Mutations in a nanobody modelled against a thioesterase domain-containing protein from Anaerovibrio

Target sequence: MTDSIVNRLTKHLRLFYKENPYVELLHIWVDNVEEGSVTLEMKIDRKHTNFYEMSHGGALMGLADTAMGAACLSHNKKVVTLSFNMSFIKGVPLGEKLIATGHVVHNGSRTMMCECELKNEAGKLFCKASGSFFVIGKLLAESK

Starting nanobody, numbered sequentially along the chain: EVQLVESGGGLVQAGGSLRLSCVASGITVSSDGLAWYRQPPGNERDWVATILDDVLRYADSVKGRFTVSRDNAKNTLYLQMNSLEPEDTATYYCWDADTDIWGQGTLVTVSS

All structures and outcomes below were computed, and none was measured experimentally.

1. Asp53Glu (CDR2) with Asp98Leu (CDR3) ranked better than the starting nanobody, which had no reliable docked position. Glu53 formed a salt bridge with target Arg8 and both hydrogen-bonded to and rested against His12. Leu98 packed against target Asn7, Thr10 and Lys11, with a backbone hydrogen bond to Arg14. Longer acidic reach and added nonpolar surface may both have helped. This candidate became the baseline.

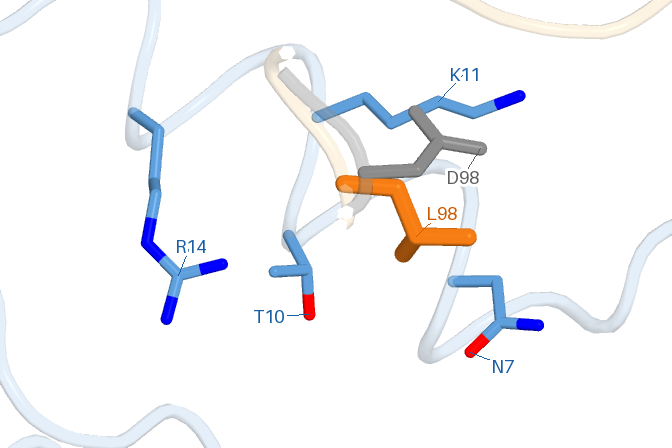
Asp98Leu near target Asn7, Thr10, Lys11 and Arg14, with the old binder laid onto the new pose (old side chain gray, new orange, target residues blue). The close-ups each come from a single predicted structure, whose polar contacts are dashed; the text follows the consensus of the predictions, so the two can differ.

2. Gly33Ala (CDR1), Glu53Asp and Ala97Leu (CDR3) ranked far worse, leaving no dependable pose. In the baseline, Gly33 grazed target Lys11, while Ala97 packed against it and made a backbone hydrogen bond to Arg14. Larger residues may have crowded this helix, or the shorter Asp53 may have fallen short of target Arg8.

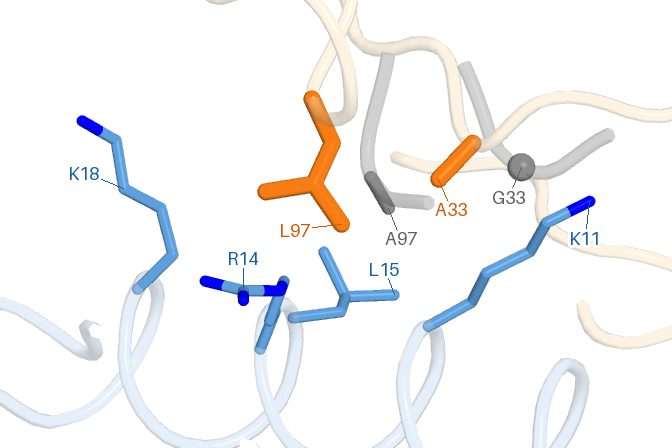
Ala97Leu and Gly33Ala beside target Lys11, Arg14, Leu15 and Lys18.

3. Asp32Trp (CDR1) and Trp95Asp (CDR3) together underperformed severely in silico, and docking became uncertain. Asp32 had only brushed target Lys11, whereas Trp95 had lain against Arg14, Leu15 and Lys18. A small carboxylate could hardly replace that broad ring, although the added bulk at 32 may also have contributed.

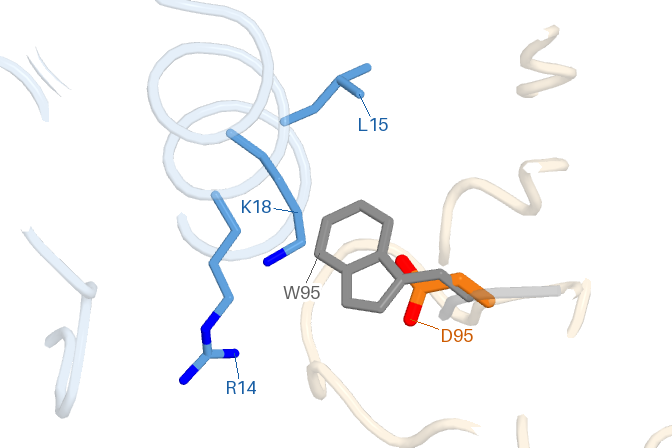
Trp95Asp near target Arg14, Leu15 and Lys18, with the variant laid onto the earlier pose.

4. With Ser31Ala (CDR1), Leu98Gln and Asp100Ser (CDR3), the modelled interface deteriorated sharply and no convincing pose remained. Ser31 had made a backbone hydrogen bond to target Lys11, and Asp100 had rested on Arg14. Making the packing residue at 98 polar was one plausible cause, and removing an acid beside a basic surface was another.

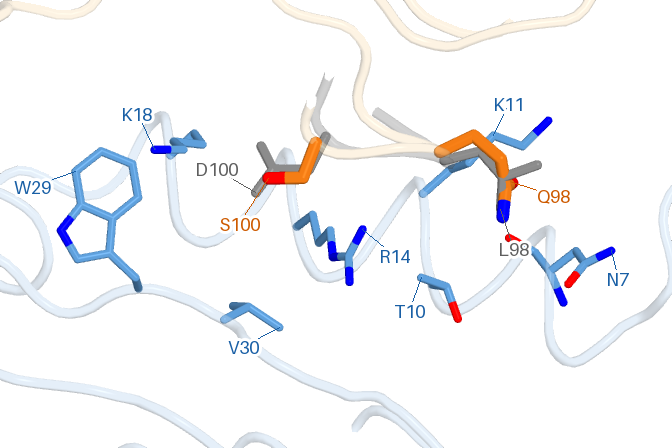
Leu98Gln and Asp100Ser with target Asn7, Thr10, Lys11, Arg14, Lys18, Trp29 and Val30.

5. Asp32Glu, Glu53Tyr and Arg57Tyr (CDR2) were jointly predicted to be very harmful, and the nanobody could not be placed with confidence. Glu53 had paired with target Arg8, and Arg57 with target Glu19. Neutral tyrosines could sustain neither salt bridge, which probably mattered more than lengthening the peripheral acid at 32.

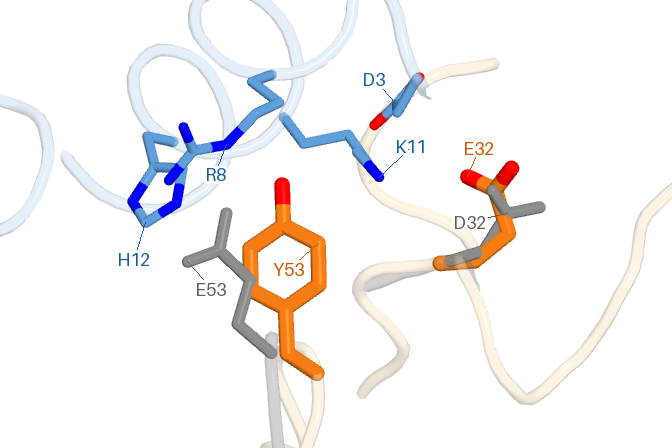
Glu53Tyr and Asp32Glu near target Asp3, Arg8, Lys11 and His12, with the variant laid onto the earlier pose.

6. Leu52Val (CDR2), Glu53Asp and Leu98Asp ranked far below the baseline. The candidate restored both starting aspartates and, like the starting nanobody, lacked a credible pose. It also shortened a side chain that had packed against target Lys11, His12 and Leu15, so the loss could not be assigned to one position.

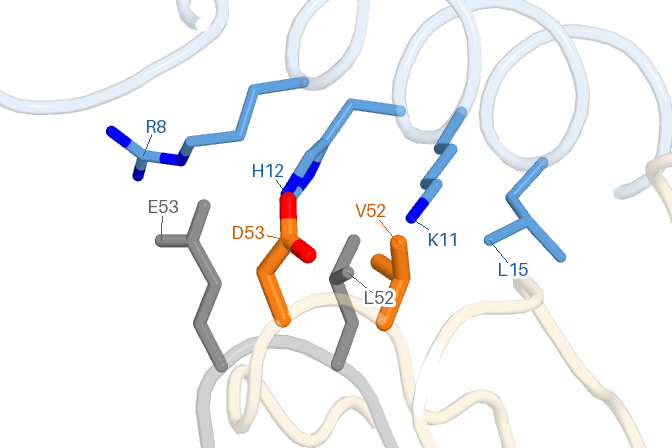
Leu52Val and Glu53Asp beside target Arg8, Lys11, His12 and Leu15.

7. Leu52Ile alone ranked worse. Isoleucine, which branches closer to the backbone, touched the same target residues as leucine: Lys11, His12 and Leu15. The contacts therefore did not explain the decline, and the baseline kept Leu52.

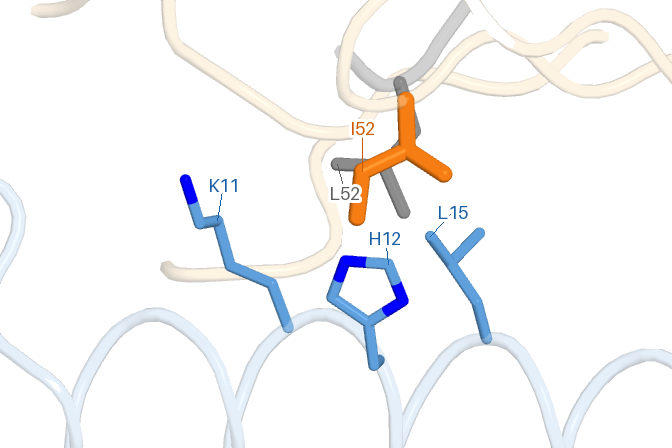
Leu52Ile against target Lys11, His12 and Leu15.

8. Leu52Ile combined with Asp54Glu and Val55Ile, all in CDR2, outperformed the baseline in silico. Ile52 kept the same partners, position 54 still made no persistent contact, and Ile55 now grazed target His12. Elsewhere, framework Tyr37 gained a hydrogen bond to the backbone of target Lys18, Trp95 reached target Trp29, and Asp100 left target Arg14. Since Ile52 alone had ranked worse, the gain seemed to need one or both of the other mutations, perhaps through a shift in how the nanobody sat. All three entered the baseline.

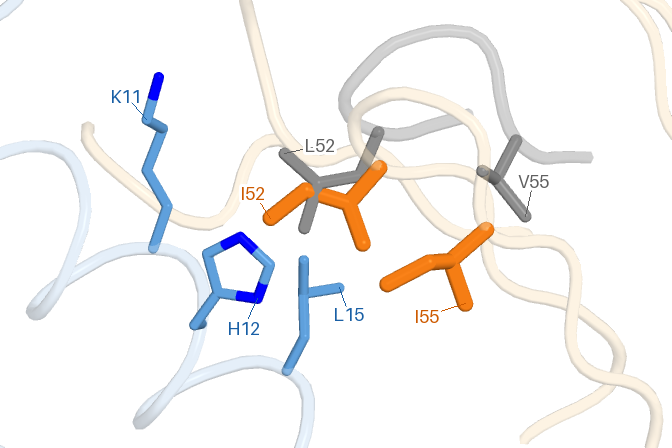
Leu52Ile and Val55Ile near target Lys11, His12 and Leu15.

9. The modelled interface deteriorated with Ile52Val, Ala97Ser and Leu98His. Val52 retained the contacts of Ile52. Ser97 still touched target Leu15 but lost the packing on Lys11 and the backbone bond to Arg14. His98 kept its own backbone bond to Arg14 but no longer packed against target Asn7, Thr10 or Lys11. A new salt bridge from Asp100 to target Lys18 apparently did not compensate for the looser, more polar CDR3.

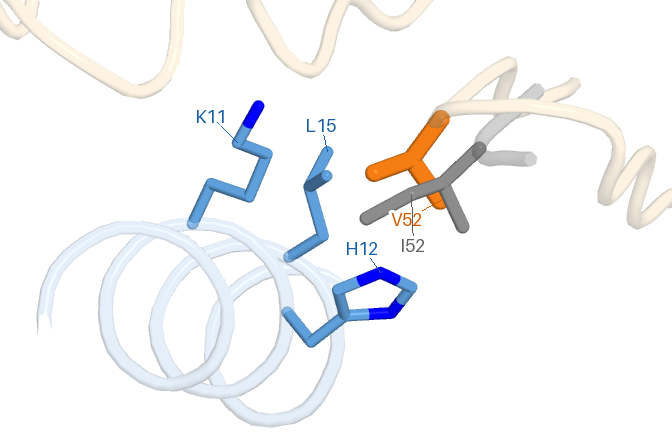
Ile52Val against target Lys11, His12 and Leu15.

10. Ile52Val with Leu98Phe ranked far worse and yielded no trustworthy pose. Val52 had been compatible with docking in candidate 9, so suspicion fell on the rigid phenyl ring, which may not have fitted where leucine met target Asn7, Thr10 and Lys11. Phe98 was not tested alone.

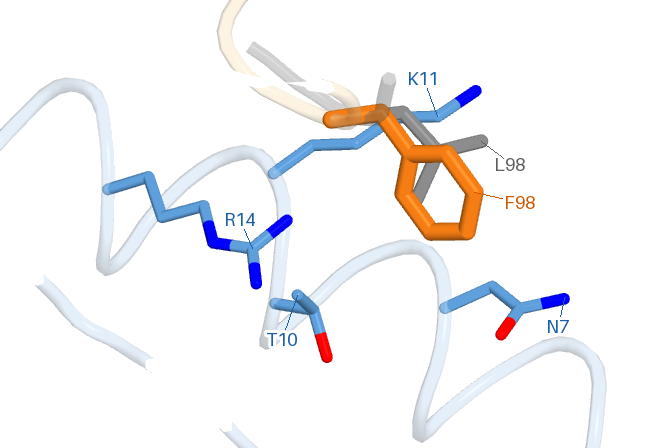
Leu98Phe beside target Asn7, Thr10, Lys11 and Arg14.

11. Thr50Leu (CDR2) was predicted to be strongly harmful by itself, leaving the binding mode unresolved. Thr50 had packed against target Leu15 and hydrogen-bonded to Glu19. Leucine lacks the hydroxyl and is larger, so it probably left that carboxylate short of a partner, crowded the site, or both.

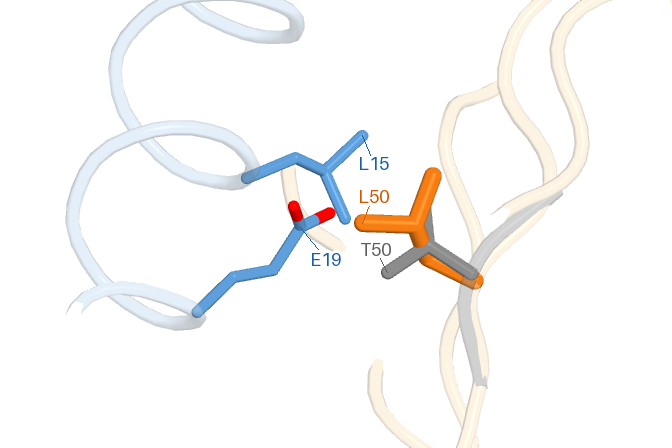
Thr50Leu near target Leu15 and Glu19, with the variant laid onto the earlier pose.

12. Leu98Ile underperformed in silico. Ile98 preserved the packing on target Lys11 and the backbone bond to Arg14 but lost Asn7 and Thr10, while Glu53 gained packing on target Arg8. Because the two side chains are similarly hydrophobic, leucine's advantage probably lay in its shape.

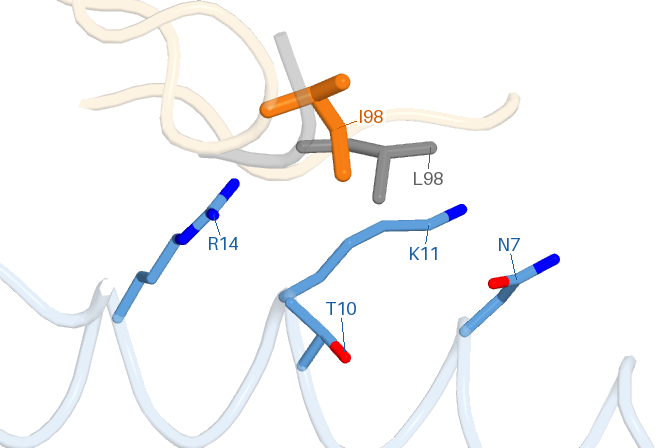
Leu98Ile beside target Asn7, Thr10, Lys11 and Arg14.

13. Ile52Leu ranked far worse, with no stable placement of the nanobody. Both isomers had previously packed against target Lys11, His12 and Leu15, so contacts offered no explanation. Leucine had been preferred alongside the binder's Asp54 and Val55, but isoleucine was preferred alongside Glu54 and Ile55, suggesting that these loop positions were coupled.

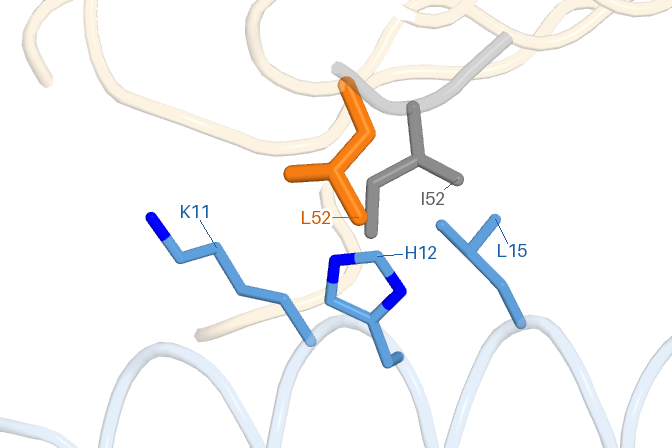
Ile52Leu near target Lys11, His12 and Leu15.

14. Asp32Glu alone was predicted to be helpful and was carried into the baseline. Like aspartate, glutamate made only glancing contact with target Lys11. The longer acid might have sat more favorably near this positive charge, but no new interaction accounted for the gain.

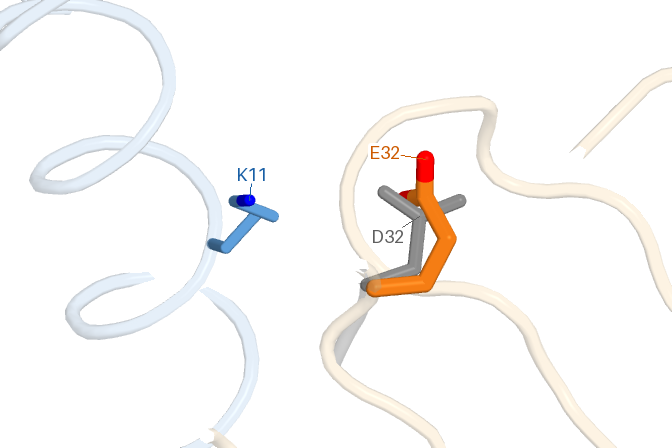
Asp32Glu beside target Lys11.

15. Under Thr50Phe, Arg57Met and Leu98Tyr, the modelled interface deteriorated greatly, and no reliable pose emerged. The mutations removed both the hydrogen bond and the salt bridge to target Glu19 and put a ring where leucine had met Asn7, Thr10 and Lys11. Any of these could have been responsible.

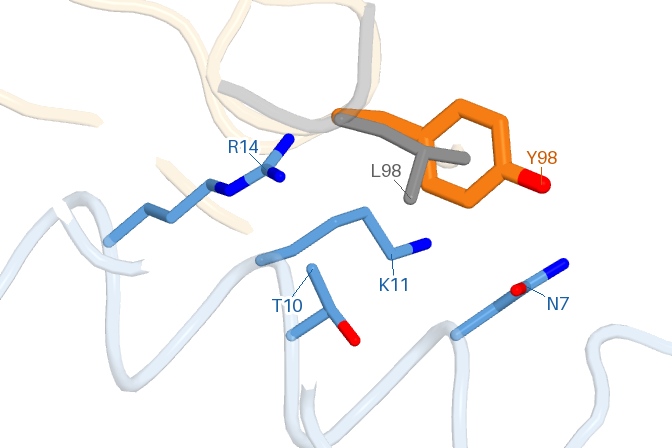
Leu98Tyr near target Asn7, Thr10, Lys11 and Arg14, with the variant laid onto the earlier pose.

Candidate 14 was the best overall, carrying Asp32Glu, Leu52Ile, Asp53Glu, Asp54Glu, Val55Ile and Asp98Leu. It ranked far better than the starting nanobody, although its predicted interface was only moderately certain.

Final sequence: EVQLVESGGGLVQAGGSLRLSCVASGITVSSEGLAWYRQPPGNERDWVATIIEEILRYADSVKGRFTVSRDNAKNTLYLQMNSLEPEDTATYYCWDALTDIWGQGTLVTVSS

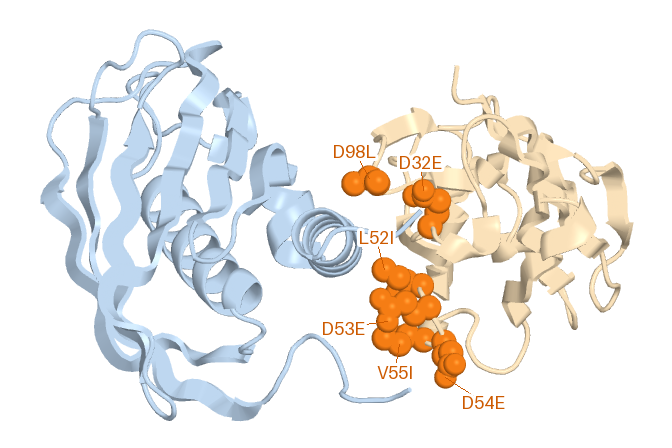
The final complex, with the target pale blue, the binder pale orange and side chains that differ from the start as orange spheres.

Overall, the predictions favored nonpolar packing along the target's helical surface from Asn7 to Glu19, flanked by complementary charges. On the binder, this meant leucine at 98 against target Asn7, Thr10 and Lys11, a small Ala97 beside Leu15, and the broad Trp95 across Arg14, Leu15, Lys18 and Trp29. Ile52 covered target Lys11, His12 and Leu15, but was preferred only in the company of Glu54 and Ile55. At one end, Glu53 supplied a long acid for target Arg8 and His12. At the other, the Thr50 hydroxyl and Arg57 charge met target Glu19. Glutamate was also preferred to aspartate at the peripheral position 32.

Further modelled support came from backbone hydrogen bonds involving Ser31 with target Lys11, and Ala97 and Leu98 with target Arg14. Asp100 rested on target Trp29, while framework Tyr37 and Trp102 met Lys18 and framework Trp47 met Glu19.

The clearest mutations to avoid, each disfavored alone in the predictions, were Thr50Leu, Leu98Ile and exchanging leucine and isoleucine at 52 without regard to the neighboring residues. Polar or aromatic residues at 98, replacement of Trp95 or Ala97, and loss of the salt bridges at 53 and 57 also fared poorly, but were tested only alongside other mutations.